Substitutions in a minibinder against a clostridial 4-fold beta flower protein

The surface covered by this minibinder was mostly one long loop of its target, a 4-fold beta flower domain-containing protein from Clostridia. Phenylalanines and prolines lie along the loop among charged and polar residues, and parts of its backbone are free to form hydrogen bonds.

Target sequence: MIFYDDKGNPVVYLMEDGEHLYFFDGTPAAYLFEDAVYAFDGRQCGWMERGWIRDMEGRCVMFADQPLFEGPFRPSRKEPPARLAPKARPHRRARRQKGAKTAYKAAWSSLSPAEFFGAGRG

Starting binder, 89 residues: SRRLDDGERERVIAEAFAELDRRIREIVRAARDAVGESNAAFRDFRAQLRIQRGELRAYLRQMTSAREIRRIVRIFGSSLLQYAEENLQ

Structure prediction before any mutation:
Amino acid sequence: MIFYDDKGNPVVYLMEDGEHLYFFDGTPAAYLFEDAVYAFDGRQCGWMERGWIRDMEGRCVMFADQPLFEGPFRPSRKEPPARLAPKARPHRRARRQKGAKTAYKAAWSSLSPAEFFGAGRG
Amino acid sequence: SRRLDDGERERVIAEAFAELDRRIREIVRAARDAVGESNAAFRDFRAQLRIQRGELRAYLRQMTSAREIRRIVRIFGSSLLQYAEENLQ
Repeated sequence: MIFYDDKGNPVVYLMEDGEHLYFFDGTPAAYLFEDAVYAFDGRQCGWMERGWIRDMEGRCVMFADQPLFEGPFRPSRKEPPARLAPKARPHRRARRQKGAKTAYKAAWSSLSPAEFFGAGRG
Repeated sequence: SRRLDDGERERVIAEAFAELDRRIREIVRAARDAVGESNAAFRDFRAQLRIQRGELRAYLRQMTSAREIRRIVRIFGSSLLQYAEENLQ
């Protein structure tokens, strides 16, 4: 399963384990816990549901190949690059408490995918 | 704030889509003029637009709020314009 940004650029893919998201250069991006997307430092990035990745405000960040219709126009998907060998994942720090699940918003997030995965790692 | 009945819902959807379709015609015309009818990205845009307009209409038939119907259609139209301005120049 590959996820695409609001311009149709491929961003990450879901590993065969159904748990880990990787960038195409082999860098680990995040992991899934239930319906939540977590950074390895334990911060919740957002939600994954029904073929969409959403930020903590419920706005759309990325879409999969066959998402259910839930809001904004989805461009045609661009061809993904070759997947480089997956790099080792960092050790997971204790997960922070999941946020309250925000109602779905039919809008694109102001966060880029890079900001979504890396926001707050500064 | 009132829950729409089926006839009211269809009328609100039809009105919202009349406005959306005016925006679509302008967006498509500008994109065609910029990149050409045969451009692959333009053709892909047209194809996705046709599919997703149908999905939007089906999605709205479950709704009971005129305000939310109009809001979602407006968001869809605005995201079309943004995509075309950024990618079909």

At the start, helices 2 and 3 of the binder met the loop. Binder residues F45, Q48, Q52, F76, L80 and Y83 gathered around target F73, while binder L56 and Y59 lay against target F69. Further contacts reached P72, R74, P75, S76 and A106 of the target.

All structures and binding effects described here were computed, and none was checked by experiment. Each mutant was made from the working design, meaning the best binder up to that point, and was compared with it. Substitutions always refer to the binder.

The first mutant carried Q52->M in helix 2. The glutamine had rested against target F73 and R74 and formed a hydrogen bond with the R74 backbone. Predicted affinity was far lower, and the mutant could not be placed reliably on the target. Methionine is similar in length but has no amide, so the missing hydrogen bond was a likely cause.

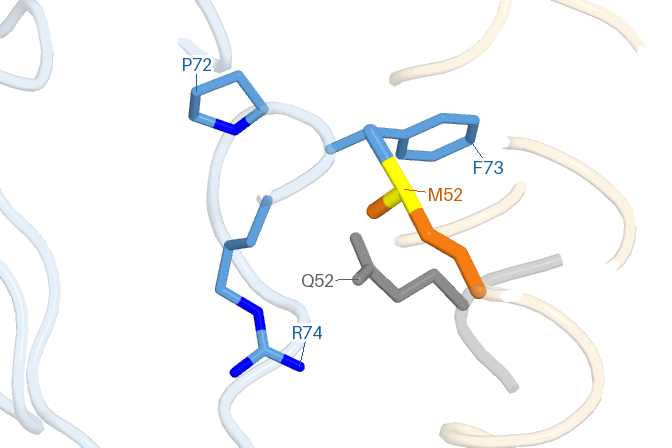
Close-up of Q52->M, with the old side chain in gray, the new one in orange, and target P72, F73 and R74 in blue. Here and below, any dashes link polar atoms that lie close in one sampled model; the discussion ignores those that don't recur across predictions.

L49->F enlarged a helix 2 residue that only grazed target F73. This mutant was predicted to bind better and became the working design. The phenylalanine made just as little contact with F73, but binder D44 and Q48 gained hydrogen bonds to target S76. The benefit may therefore have been indirect, through a small shift in how the helix sat.

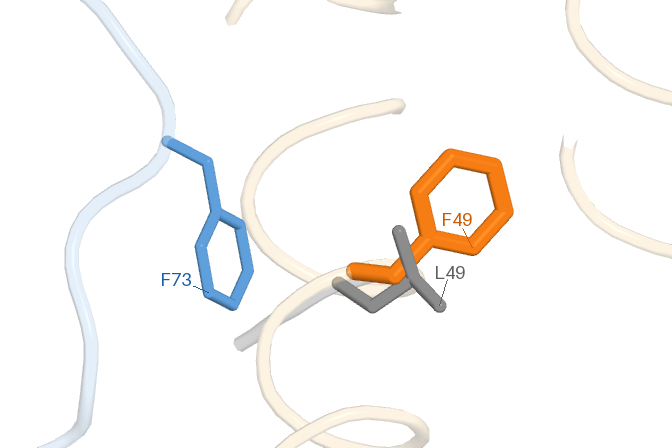
Binder substitution L49->F beside target F73.

Next, F49->L was combined with S79->V and E86->R in helix 3. Binder F49 had brushed target F73, S79 had touched target P72 and hydrogen-bonded to the F73 backbone, and E86 had paired with target K7 near the like-charged D6. Predicted affinity was essentially unchanged, and the mutant was not kept. Both L49 and V79 packed against target F73, with the valine also meeting P72 and A106. R86 paired with target D6 and touched W108, but sat near the positive K7. New packing may have offset the lost hydrogen bond, while the charge reversal exchanged one attraction and repulsion for another.

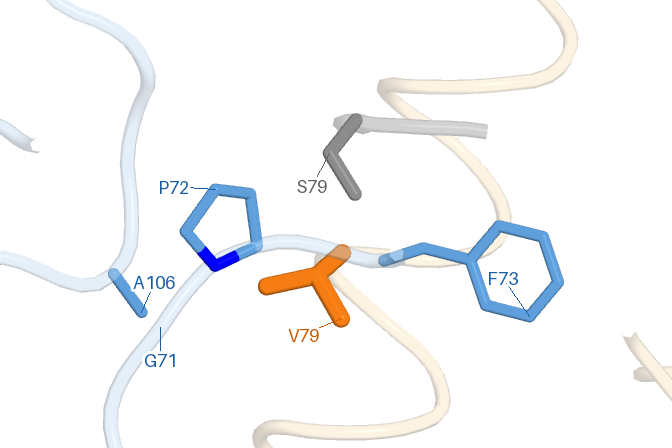
S79->V with target G71, P72, F73 and A106.

F45->S, F49->K and E55->Y changed helix 2 together. Binder F45 had packed against target F73, F49 had lain at the edge of that ring, and E55 had formed a salt bridge with target R74. The result was a large predicted loss, with no dependable model of the complex. Polar groups beside the aromatic ring and removal of the charge pair could each have contributed.

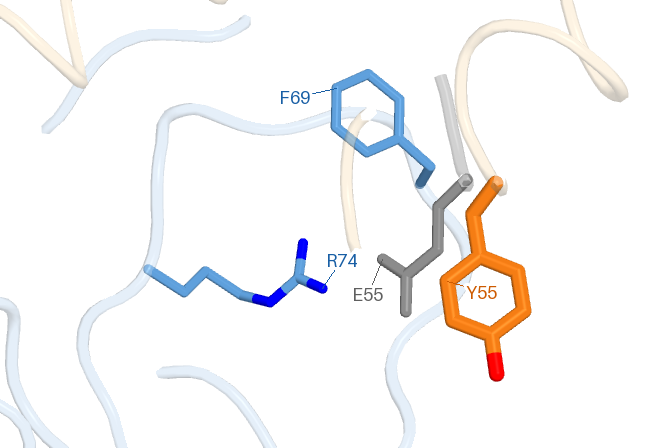
E55->Y laid onto the working design's pose, near target F69 and R74.

Another mutant joined Q52->N, S79->L and N87->D. Binder Q52 and S79 had hydrogen-bonded to the target backbone at R74 and F73, respectively, and N87 had scarcely reached target K7. It was expected to be a much weaker binder, and its position on the target was uncertain. Asparagine keeps an amide but is one carbon shorter, and leucine has no hydroxyl, so both bonds to the loop may have been lost.

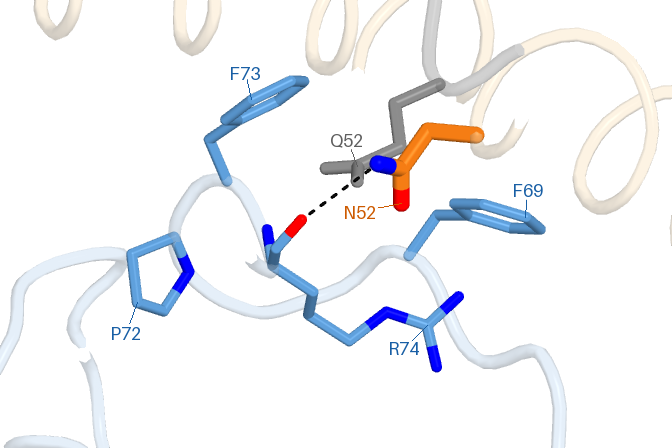
Q52->N among target F69, P72, F73 and R74.

S79->V was then made alone, removing the serine that touched target P72 and bonded to the F73 backbone. The modelled interface deteriorated. Valine packed against target P72 and F73, but the hydrogen bond was gone, and binder Y59, I75 and F76 lost contact with target E70, A106 and F73, respectively. With the bulky F49 still in the binder, there may have been too little room around F73 for a branched side chain.

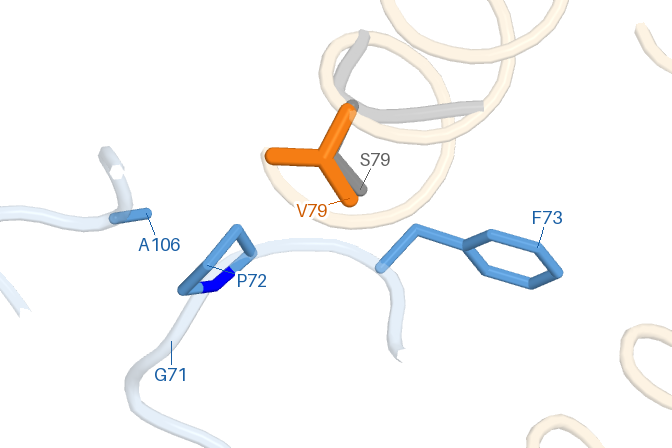
S79->V near target P72, F73 and A106, with the old binder laid onto the new pose.

D44->L replaced a helix 2 aspartate that hydrogen-bonded to both the side chain and the backbone of target S76. The mutant was predicted to bind worse. Leucine hardly reached S76, and binder Q48 also lost its bond to that serine. This end of the loop seemed to need a partner capable of hydrogen bonding.

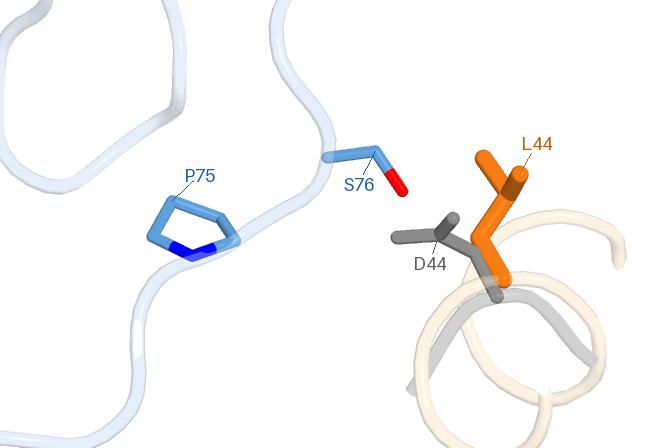
D44->L next to target P75 and S76.

A47->R was introduced along with F49->L and S79->V. Binder A47, in helix 2, had made no lasting contact with the target, F49 had skimmed target F73, and S79 had touched P72 and bonded to the F73 backbone. The combination gave a predicted gain and became the working design, restoring the starting leucine at position 49. R47 hydrogen-bonded to target S76, L49 packed against target F73, and V79 covered both P72 and F73. Elsewhere, binder R71 gained a salt bridge with target E70, while D44 lost its bond to the S76 backbone. The arginine plausibly helped, and valine may have fitted better alongside leucine than alongside phenylalanine, but this mutant did not separate the effects.

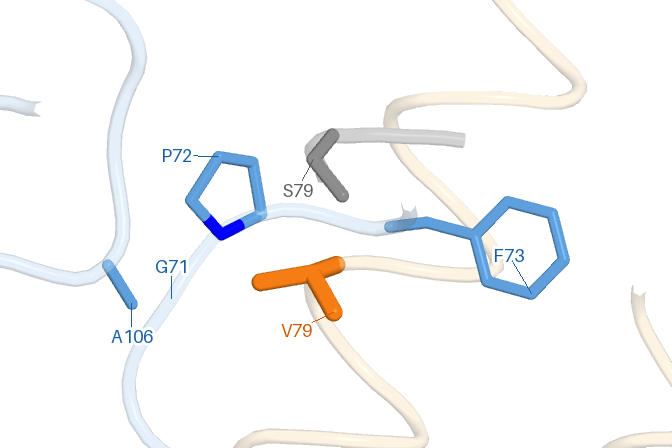
S79->V facing target G71, P72, F73 and A106.

In helix 2, E55->I removed a glutamate that lay against target F69 and paired with target R74. Predicted affinity fell sharply. Isoleucine made only a glancing contact with target P67, and binder F76 came away from target F73. A short, branched hydrocarbon apparently could replace neither the reach nor the charge of glutamate.

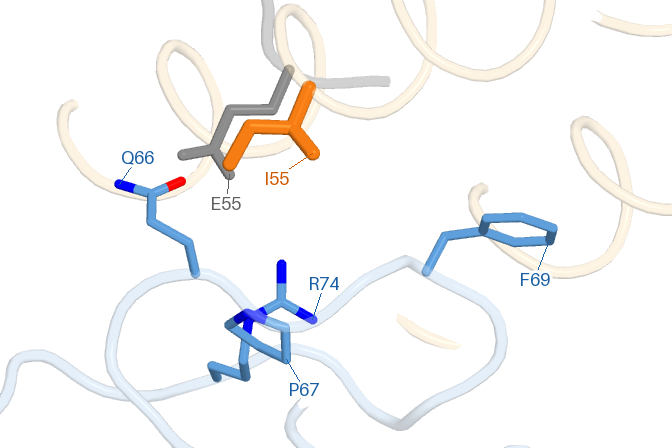
E55->I with target Q66, P67, F69 and R74.

E86->R was tried by itself, at a helix 3 position that had no persistent target contact in the working design. Predicted binding stayed about level, and the glutamate was retained. Arginine formed a salt bridge with target D6 but also approached target K7, so attraction and repulsion probably cancelled.

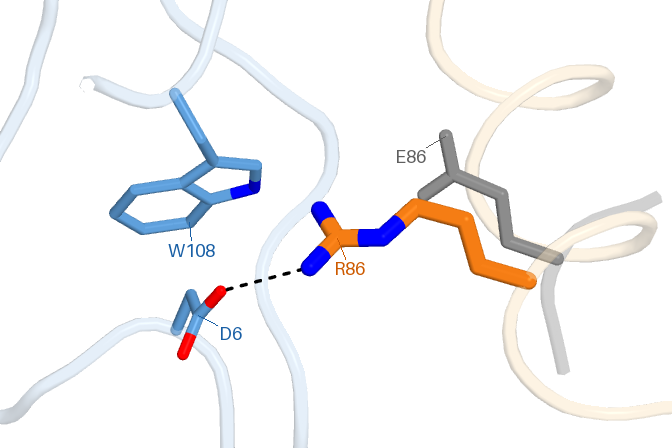
E86->R with target D6 and W108.

Q52->I, R71->K and I72->N came as a set. Binder Q52 had held the backbone of target R74, while in helix 3, R71 had paired with target E70 and I72 had lightly touched F69 and E70. This mutant was predicted to bind far worse, and no trustworthy bound arrangement emerged. Given the earlier methionine result, losing the glutamine could have been enough, although the other substitutions may have added to the loss.

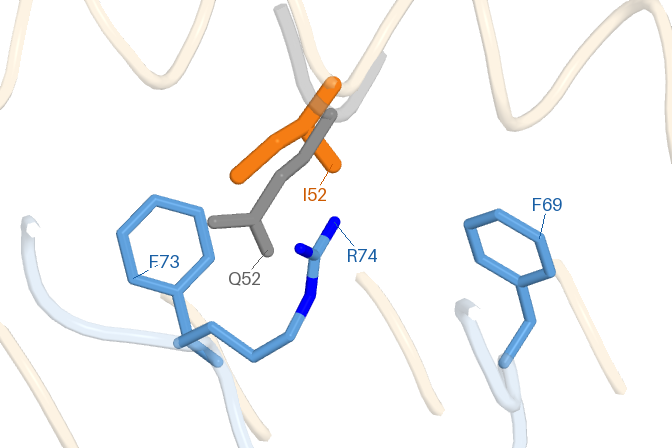
Q52->I laid onto the working design's pose, with target F69, F73 and R74.

V79->S put the starting serine back in place of the valine packed against target P72 and F73. A large predicted loss followed. Serine regained its hydrogen bond to the F73 backbone, but binder Q48 left target P75 and binder R71 lost its salt bridge with target E70. With R47 and L49 in the binder, nonpolar packing here seemed to be worth more than the hydrogen bond. The preference had been the opposite with A47 and F49, which shows how a substitution can depend on the rest of the sequence.

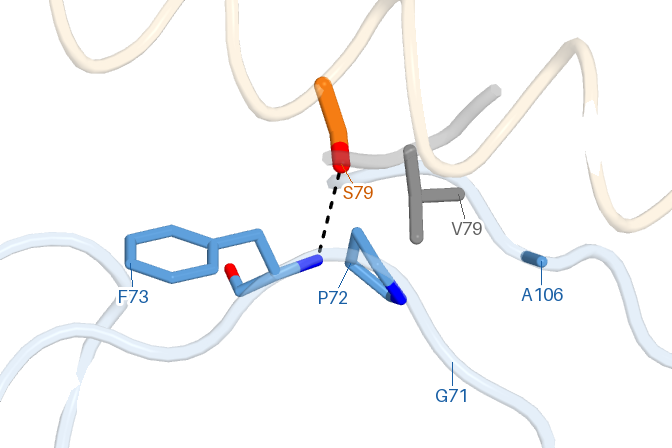
V79->S beside target G71, P72, F73 and A106.

The next mutant carried R22->A in helix 1 with I75->R and Q82->V in helix 3. Of the old residues, only I75 had a target contact, a marginal one with A106. Predicted affinity was lower. R75 packed against target A106, and the other two positions still made no steady contact. The contacts did not explain the loss.

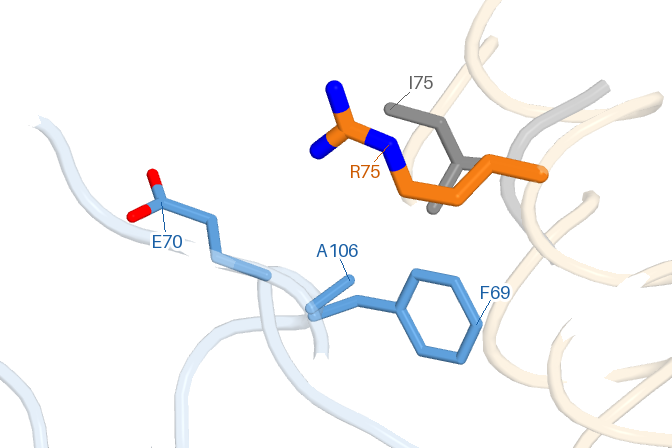
I75->R with target F69, E70 and A106.

Q48->F, Y59->L and R71->A altered contacts along the length of the loop. Binder Q48 had lain against target F73, P75 and S76 and hydrogen-bonded to that serine, Y59 had rested on target F69, and R71 had paired with target E70. The mutant was expected to be a far weaker binder, and its docking was too uncertain to interpret. Any of the three substitutions could have contributed.

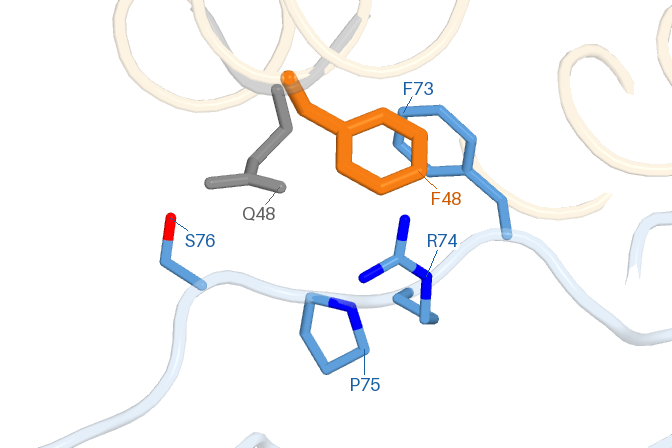
Q48->F laid onto the working design's pose, with target F73, R74, P75 and S76.

Q52->K exchanged only the glutamine that packed against target F73 and R74 and bonded to the R74 backbone. Predicted affinity was much lower, and the binder found no well-defined place on the target. Lysine can donate hydrogen bonds, but it lacks the amide's shape and its ability to accept them. A positive charge next to target R74 was probably a further cost.

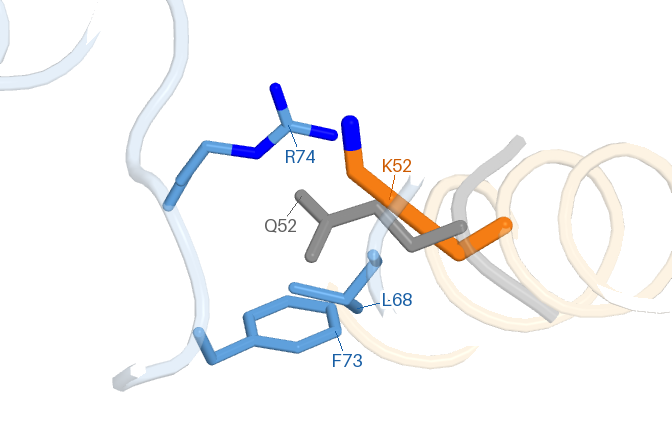
Q52->K near target L68, F73 and R74.

Q52->V was combined with I75->M and Y83->F. Binder Q52 had bonded to the backbone of target R74, I75 had just reached target A106, and Y83, in helix 3, had leaned on target F73 and P75. The predicted loss was severe and left no reliable complex to inspect. Valine, short and nonpolar, was the likeliest cause in view of the other results at position 52, though it was not tested alone.

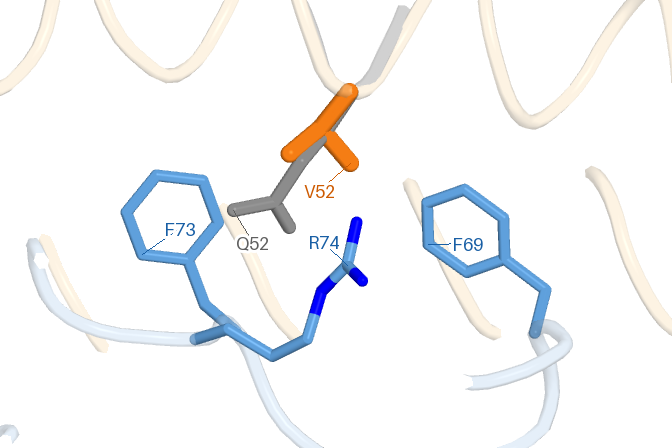
Q52->V with target F69, F73 and R74.

Q48->F was next made on its own, replacing the helix 2 glutamine that spanned target F73, P75 and S76 and hydrogen-bonded to S76. It was predicted to bind much worse, with no credible binding geometry. A rigid ring cannot make that bond and may have been too bulky for the space. This substitution alone could thus have accounted for the result of the earlier triple mutant containing it.

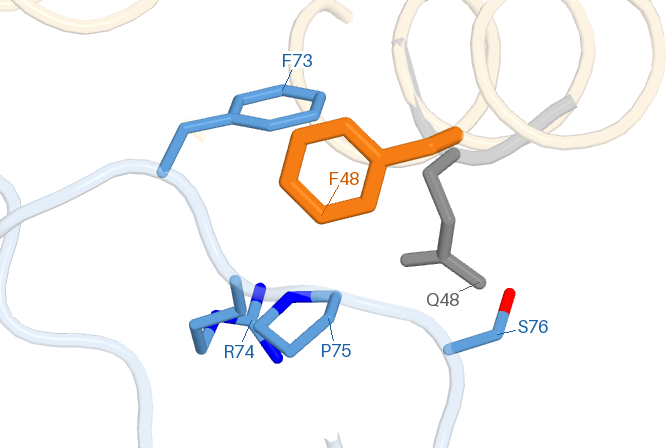
Q48->F beside target F73, R74, P75 and S76, overlaid on the working design's pose.

R2->P, L56->E and L80->V were spread across the binder. R2, in the N-terminal loop, had no regular target contact, L56 in helix 2 had packed against target F69, and L80 in helix 3 had packed against target F73. The modelled interface improved, and all three entered the working design. V80 still met F73, although binder F76 no longer did. E56 only grazed target F69, while binder I75 now packed against that ring. The smaller valine may have let helix 3 settle differently on the loop, but no single substitution could be credited.

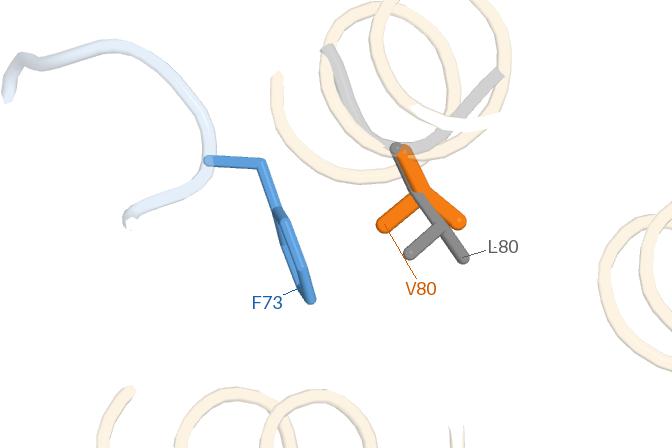
L80->V against target F73.

R22->A, R47->K and V79->N were made together. Binder R22 had no stable contact with the target, R47 had hydrogen-bonded to target S76, and V79 had covered target P72 and F73. The mutant was expected to be a weaker binder and was set aside. Lysine did not hold on to S76, and asparagine gave up the packing for a hydrogen bond to the backbone of target A106. That new bond apparently did not make up for the lost contacts with the loop.

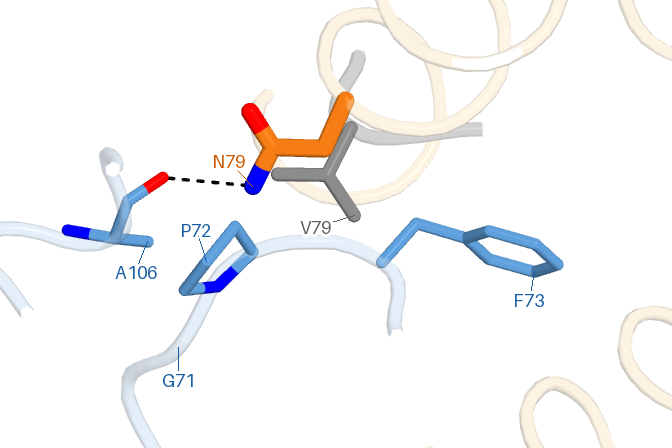
V79->N with target G71, P72, F73 and A106.

The best design of the series differed from the start by R2->P, A47->R, L56->E, S79->V and L80->V. Its predicted affinity was far higher than that of the starting binder, and its interface was modelled with confidence.

Final binder sequence: SPRLDDGERERVIAEAFAELDRRIREIVRAARDAVGESNAAFRDFRRQLRIQRGEERAYLRQMTSAREIRRIVRIFGSVVLQYAEENLQ

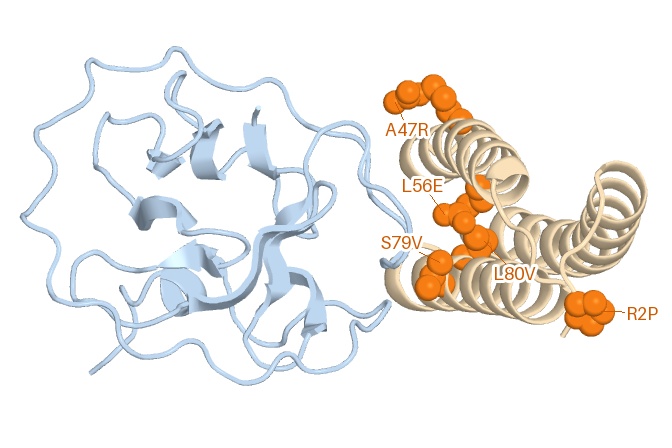
The whole final complex, with the target in pale blue, the binder in pale orange, and side chains that differ from the start as orange spheres.

Taken together, the predictions favored a binder that enclosed target F73 in well-fitted, largely nonpolar side chains: aromatic F45 and Y83, with aliphatic L49, V79 and V80. These positions were best judged in combination, since valine at 79 was preferred with R47 and L49, and serine with A47 and F49. Binder Y59, I72 and I75 formed a second hydrophobic patch over target F69, and leucine at 56 was dispensable in that setting.

Around this core, the predictions favored specific polar partners. Glutamine at binder position 52 held the backbone of target R74, glutamate at 55 paired with the R74 side chain, and glutamine at 48 bonded to target S76. Every mutant that replaced one of these three showed a large predicted loss. Binder D44 and R47 added hydrogen bonds to target S76, and binder R71 paired with target E70, although neither arginine was tested alone. The models argued against hydrophobic replacements at binder positions 44, 48, 52 and 55 and against lysine at 52, and they offered no reward for reversing the charge at 86, where the target presents opposite charges side by side.